Mutating a minibinder against a bacterial ferredoxin

The target is a bacterial YfhL family 4Fe-4S dicluster ferredoxin: MALKITDTCINCDVCEPVCPNDAIYEGELIYEIDPKLCTECVGHFDKPQCQVVCPVECIPWDDDYQETQEELMAKSKRLQEERDAQDKEHDKEQDEDDD

The starting minibinder, the first parent sequence, is: SKLRRRMLRKFVEEAKSLSKEEFIEKIKEIKRVLGKERSKPFVALLSLAKVLLIEYSDKEINKLIDILVSKIDKEEDFVKKGEVIREFIKRVLQ

A model of the two together, with the target as the first chain:
């Protein structure tokens, strides 16, 4: 993951809802990005949507930590498969309560 | 309802024209009036408007609003309406 949130974050809550992988969460002081979930929006958008929407521009690129486009696309596909599997498990859990 | 459709269309159109400073002030106002938790669905709608309005036509935006209003109108509880809004945004982004 090559994105980071800096301490100029004002906790305005705008970046969290536009993340297609739910990678953004409220940390102790500012919002944080889970690197296991962030794909830099590869597979969904041409640009990271959190970066586009941030009104204080506190989500710059981090040169020290990079993933290739191929790696990010593979991550995006894996996460989508996991969401699809979770949706099927969610349906099963609801059906269990019917008995 | 017709009224909720008009309000959401106006909300989205206004979001389109906000400068960064106006966007920050709009968010602060919503959070001051509703508080942290109750403001989140409206902040989410502003965020969606800012990122999608670049790519979507007026017809596409109106269609999305109509779908969203239909889903919101089925819920009476404010917290559940917020969940509907967030789920809708996730589906649009996927």
């Amino acid at each position: 993951m090559a994105l980071k949130i800096t301490d100029t974050c004002i906790n305005c809550d705008v970046c969290e809802p536009v993340c297609p992988n739910d990678a953004i969460y409220e940390g102790e002081l500012i919002y944080e990005i889970d690197p296991k979930l962030c794909t830099e929006c590869v597979g969904h958008f041409d640009k990271p949507q959190c970066q586009v929407v941030c009104p204080v521009e506190c989500i710059p690129w981090d040169d020290d930590y990079q993933e290739t486009q191929e790696e990010l696309m593979a991550k995006s596909k894996r996460l989508q498969e996991e969401r699809d599997a979770q949706d099927k498990e969610h349906d099963k859990e609801q059906d269990e309560d019917d008995d | 309802s017709k009224l909720r459709r008009r309000m959401l269309r106006k909300f989205v159109e206004e979001a389109k024209s906000l400068s960064k400073e106006e966007f920050i002030e709009k968010i602060k106002e919503i959070k001051r009036v509703l508080g942290k938790e109750r403001s989140k669905p409206f902040v989410a709608l502003l965020s969606l408007a800012k990122v999608l309005l670049i790519e979507y036509s007026d017809k596409e935006i109106n269609k999305l609003i109509d779908i969203l209003v239909s889903k919101i109108d089925k819920e009476e509880d404010f917290v559940k309406k917020g969940e509907v809004i967030r789920e809708f945004i996730k589906r649009v982004l996927q």

All structures and binding effects here are computed estimates that only experiments could confirm.

Can I order a design with F23W, S47T and L93F without worrying about losing binding? No, predicted binding drops sharply. In the parent sequence, F23 rests against target V14, V53 and P55, S47 hydrogen-bonds to the backbone of target V14, and L93 lies on target V18 and F45. The variant has no reliable bound position. Each mutation adds bulk, so crowding is plausible, but none can be singled out.

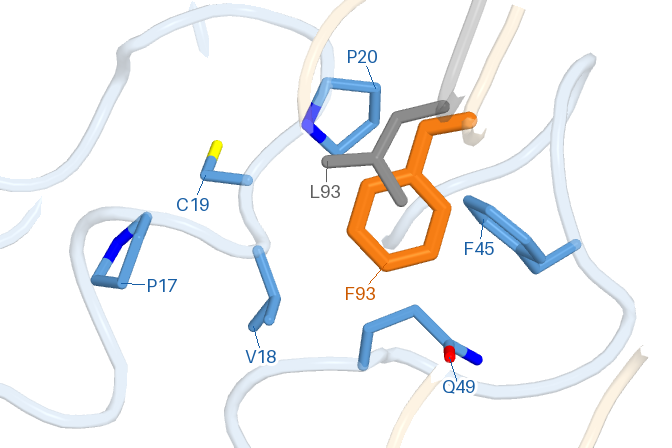
L93F is overlaid on the parent's pose near target V18, P20 and F45, with the old side chain gray, the new one orange and target residues blue. These views use one predicted model apiece and draw its polar contacts as dashes; the text goes by what most predictions agree on, which may be fewer bonds.

Would you expect K31R, K36R and R86P to loosen this binder's hold on the target? Yes, the modelled hold loosens greatly, and no convincing complex emerges. The parent's K31 forms a salt bridge with target D13, its K36 pairs with target D13 and E26, and its R86 only grazes target E16. Arginine keeps lysine's charge but changes its shape, while proline tends to break helices and here lands in helix 5. Either effect could contribute.

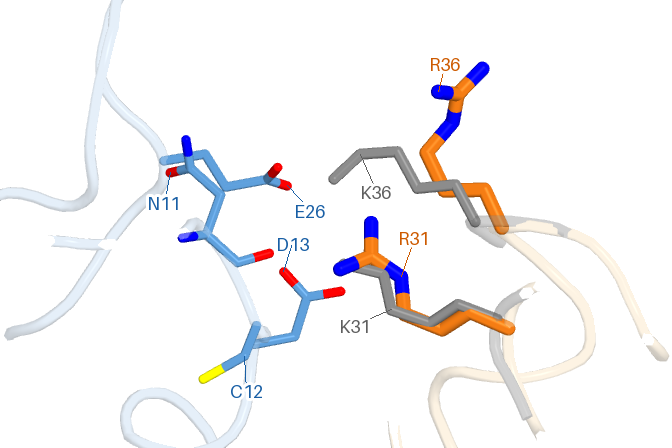
K31R and K36R are overlaid on the parent's pose beside target N11, C12, D13 and E26.

Does the K20H design bind better or worse than the parent sequence? Much worse, by prediction. K20, in binder helix 2, forms a salt bridge with target E57, whereas the histidine variant cannot be placed with confidence. Histidine is shorter, stiffer and mostly uncharged at neutral pH, so it probably suits this acidic site poorly.

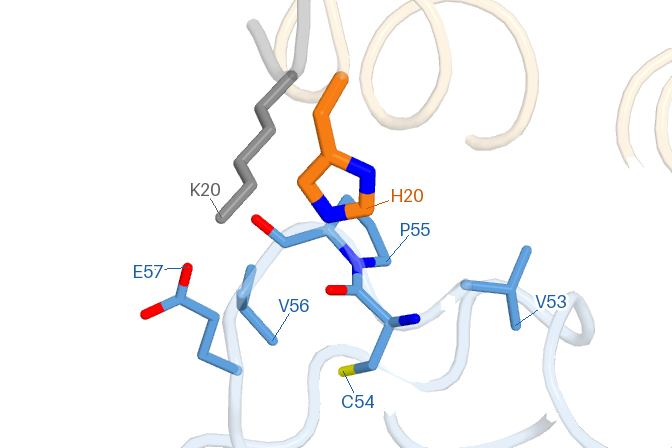
K20H is overlaid on the parent's pose near target P55, V56 and E57.

Would you expect I24L, I27V and L48F to help this binder engage the target? Yes, they are predicted to help. The mutated positions keep their partners: L24 sits against target I10 and P55, V27 against target C12 and V14, and F48 only brushes target V18. Elsewhere, binder R91 gains a salt bridge with target D87, and binder Q94 settles against target R83. Reshaping these hydrophobic side chains may seat the binder better, though their separate contributions are unknown. This design becomes the parent sequence.

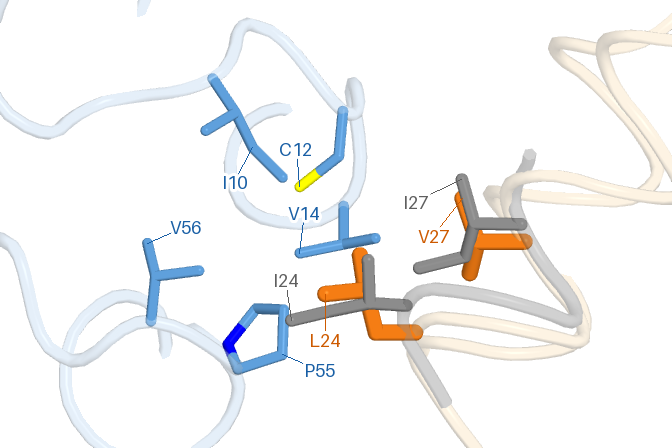
I24L and I27V are shown with target I10, C12, V14 and P55.

Is Q94W safe to order if I want to preserve binding? No, binding is expected to fall. Q94, the binder's terminal residue, lies against target R83, while tryptophan gives up that contact and merely skims target P20. A flexible side chain may follow the long arginine better than a rigid ring can.

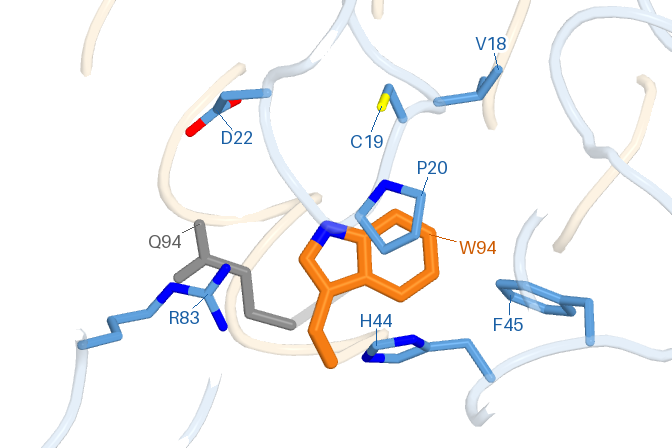
Q94W is shown with target P20, H44, F45 and R83.

Should K20N, L93A and Q94M together weaken the binder's grip? Yes, the computed grip weakens. Binder N20 touches target P55 but lacks the salt bridge to target E57. Binder A93 keeps target V18 but no longer reaches P20 or F45. Binder M94 retains the contact with target R83, and its backbone hydrogen-bonds to target H44. The lost charge pairing and hydrophobic cover probably outweigh that bond. Since this setback is milder than with K20H, losing the salt bridge may not fully explain that earlier result.

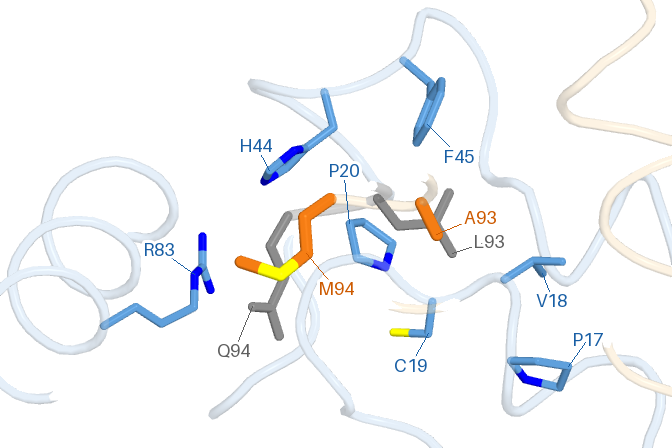
L93A and Q94M are shown with target V18, P20, H44, F45 and R83.

I'm deciding whether to order the design with K28L, K31L and K40Q. How does it compare with the parent sequence? Predicted binding is far worse, with no dependable pose. Binder K28 has no lasting target contact, but K31 engages target D13 and the backbone of target N11, and K40 pairs with target E26. Neutral replacements cannot form those salt bridges, and removing positive charge likely weakens attraction to this acidic target.

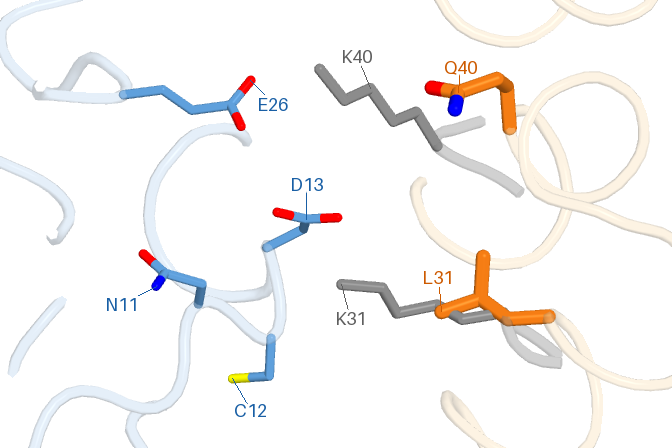
K31L and K40Q are overlaid on the parent's pose beside target N11, D13 and E26.

Could K31R, A44T and I54L improve engagement? No, they are predicted to hinder it severely, and the binder adopts a different pose. Position 31 trades target N11 and D13 for a hydrogen bond to the backbone of target I10. Where A44 rests on target P17, T44 bonds to the backbone of target C12. Position 54, previously without a steady partner, just reaches target V52. The new hydrogen bonds apparently fail to make up for the original fit.

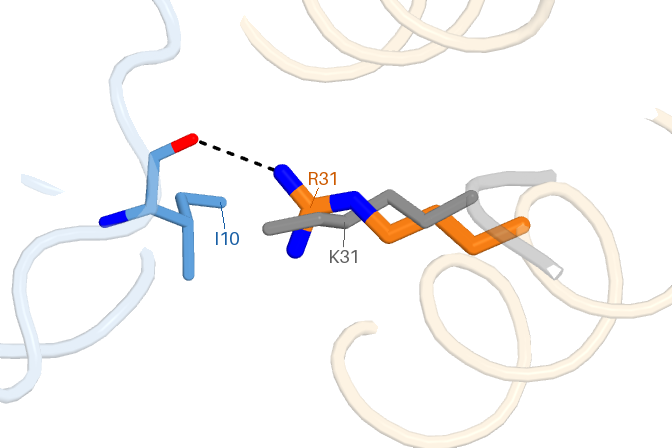
K31R is shown near target I10, with the old binder overlaid on the new pose.

Can I order K31R, E55M and L93E together and count on keeping binding? No, computed binding falls steeply, and the bound arrangement becomes uncertain. In the parent sequence, K31 holds target N11 and D13, E55 has no regular partner, and L93 covers target V18, P20 and F45. Glutamate would put a charge against that oily patch, which is usually costly. K31R is also suspect, as every design containing it fares badly, but it has not appeared alone.

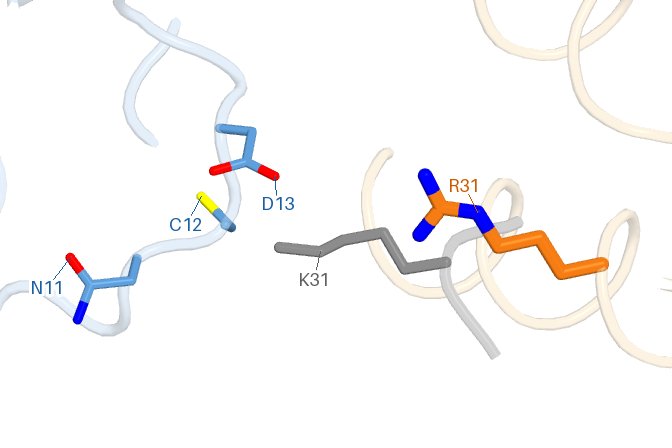
K31R is overlaid on the parent's pose beside target N11, C12 and D13.

Would you expect S47E to loosen the hold on the target? Yes, the predicted hold is far looser. S47, in binder helix 3, nestles against target V14 and hydrogen-bonds to its backbone, while the variant yields no trustworthy complex. Glutamate is larger and negatively charged, and cannot donate a hydrogen bond as serine does, so it probably fits this close, hydrophobic spot poorly.

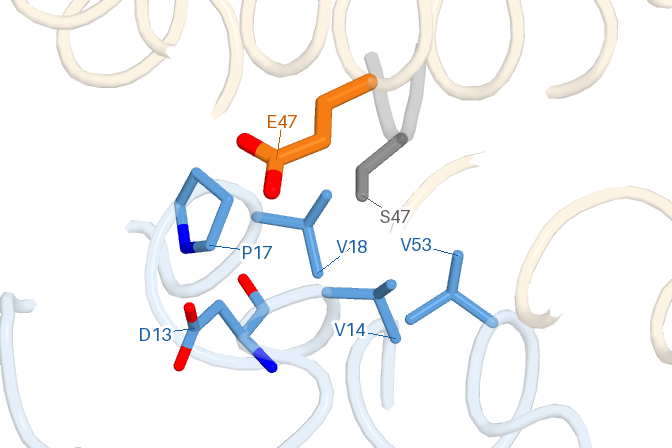
S47E is overlaid on the parent's pose among target D13, V14, P17, V18 and V53.

Is the E55Q design a better or worse binder than the parent sequence? Neither, as predicted binding is about the same. E55, in binder helix 3, makes no consistent contact in this parent, whereas glutamine leans on target F45. An added contact need not bring a net gain, and the parent sequence keeps E55.

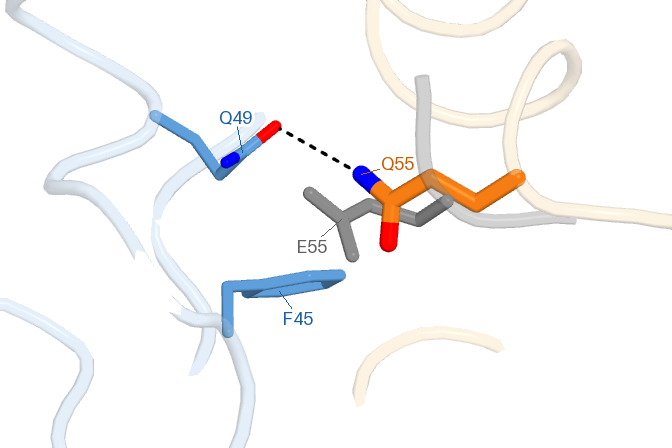
E55Q is shown with target F45 and Q49.

Would you expect A15V to help the binder engage its target? Yes, modelled engagement improves. Neither alanine nor valine at this helix 1 position steadily touches the target, so direct contacts do not explain the gain. Elsewhere, binder K20, K31 and V51 gain packing against target E57, C12 and F45, respectively, while binder F23 loses target V53 and binder L93 loses target P20. The larger side chain may adjust how the binder's helices sit together. A15V is carried into the parent sequence.

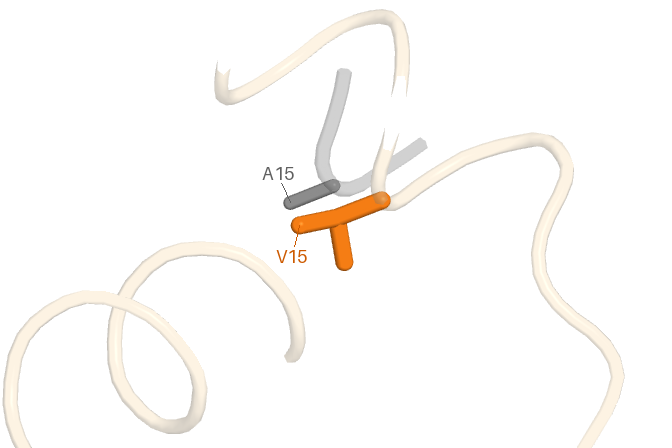
A15V is shown with no target residue close enough to be drawn.

Can I order V51N without putting binding at risk? No, a large loss is predicted. V51, in binder helix 3, fits against target V18, F45 and Q49. Asparagine exchanges that packing for a hydrogen bond to Q49, and binder E55 loses the bond it makes to Q49 in the current parent. A polar amide seems a poor substitute for valine on this largely hydrophobic surface.

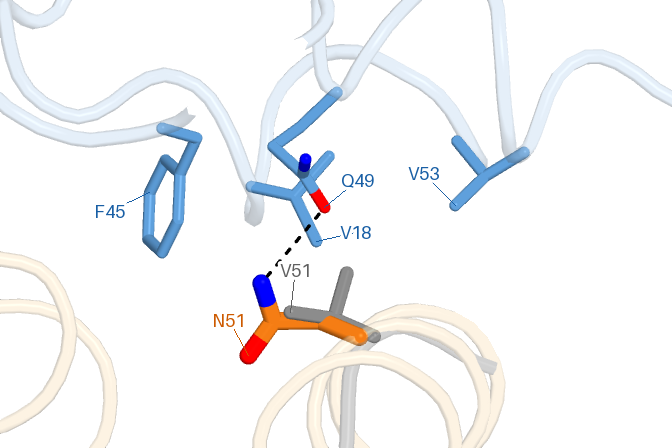
V51N is shown with target V18, F45, Q49 and V53.

Is K74Q likely to loosen the binder's hold? No, the computed hold is essentially unchanged. Neither residue at this helix 4 position maintains contact with the target, which suggests that a lysine's value depends on having a nearby partner. The parent sequence keeps K74.

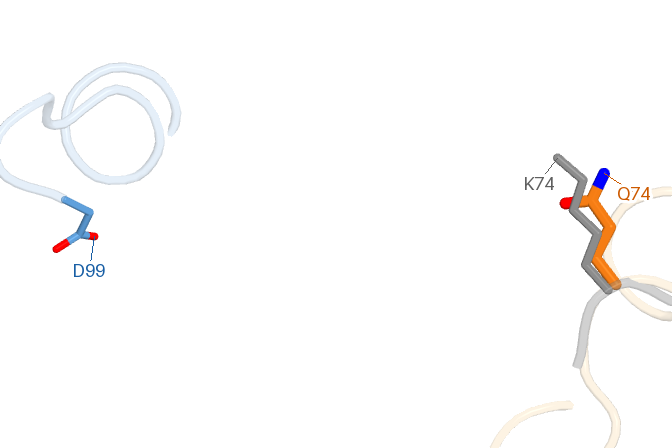
K74Q is shown with target D99.

I'm considering a design with V43A, S47A and L93K. Does it bind better or worse than the parent sequence? It is predicted to bind far worse. Binder A43 keeps target D13 but loses V14, and binder A47 touches V14 without the backbone hydrogen bond. Binder K93 spreads over target P17 through P20 and F45, bonding to the backbone of C19 and pairing with D22. Packing grows around binder F23, L24 and K40, but K31, K36 and V51 lose their respective contacts with target C12, D13 and V18. Gains at the edge apparently cannot offset a disturbed centre, though no single mutation can be blamed.

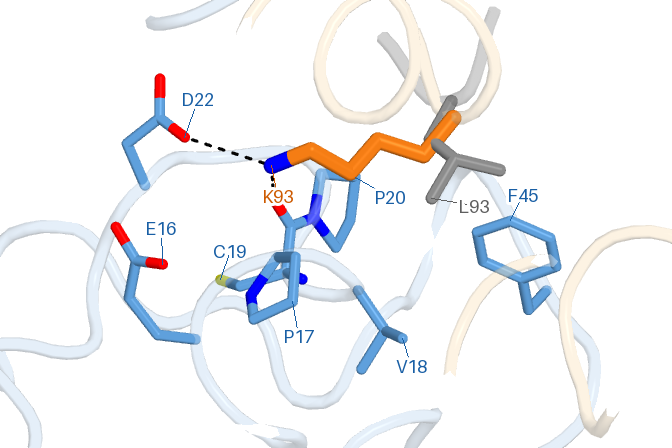
L93K is shown with target P17, V18, C19, P20, D22 and F45.

Should I89S help this binder engage the target? No, it is expected to hinder engagement greatly. I89 only grazes target P17, serine has no persistent contact, and binder Q94 loses target R83. These small changes hardly account for so large an effect. Isoleucine may brace helix 5 within the binder in a way that a small polar residue cannot.

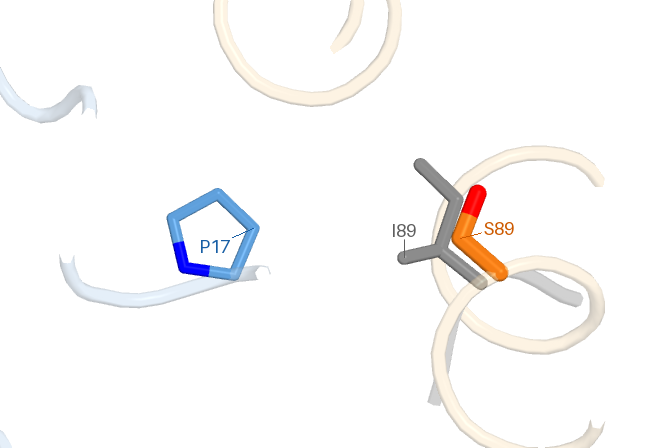
I89S is shown with target P17.

The best design overall carries A15V, I24L, I27V and L48F. Its interface is modelled with confidence, and it is predicted to bind far better than the start. Its sequence is: SKLRRRMLRKFVEEVKSLSKEEFLEKVKEIKRVLGKERSKPFVALLSFAKVLLIEYSDKEINKLIDILVSKIDKEEDFVKKGEVIREFIKRVLQ

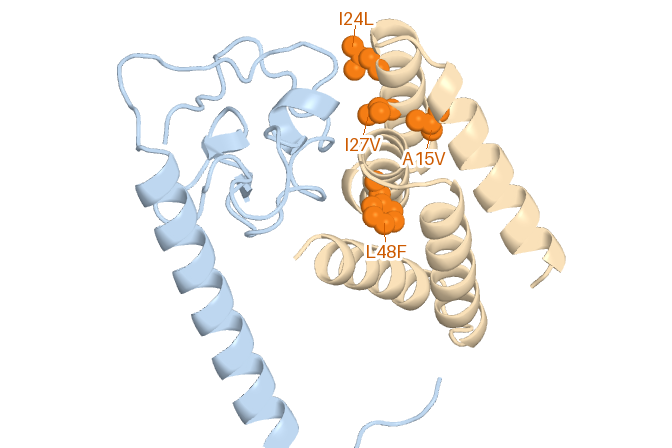
The whole final complex shows the target in pale blue and the binder in pale orange, with the side chains changed by A15V, I24L, I27V and L48F as orange spheres.

Against this target, the predictions favor a hydrophobic centre bordered by positive charge. Binder F23, L24, V27 and V43 supply nonpolar side chains for the surface formed by target I10, C12, V14 and P55. Binder V51 and L93 cover target V18 and F45, and the small A44 meets target P17. Position 47 appears to need a small hydrogen-bond donor such as serine for the backbone of target V14. Around this centre, binder K20 pairs with target E57, binder K31, K36 and K40 with the target's D13 and E26 patch, and binder R86, K90 and R91 with target E16, D22 and D87, respectively. A flexible residue at binder position 94 suits target R83.

The predictions also favor keeping binder V15 and I89, which probably act through the fold. The clearest mutations to avoid are K20H, S47E, V51N, I89S and, less severely, Q94W. Replacing K31 or L93 also looks risky, although that evidence comes only from combined mutations. Overall, the modelled gains come from adjusting hydrophobic side chains while leaving the salt bridges in place.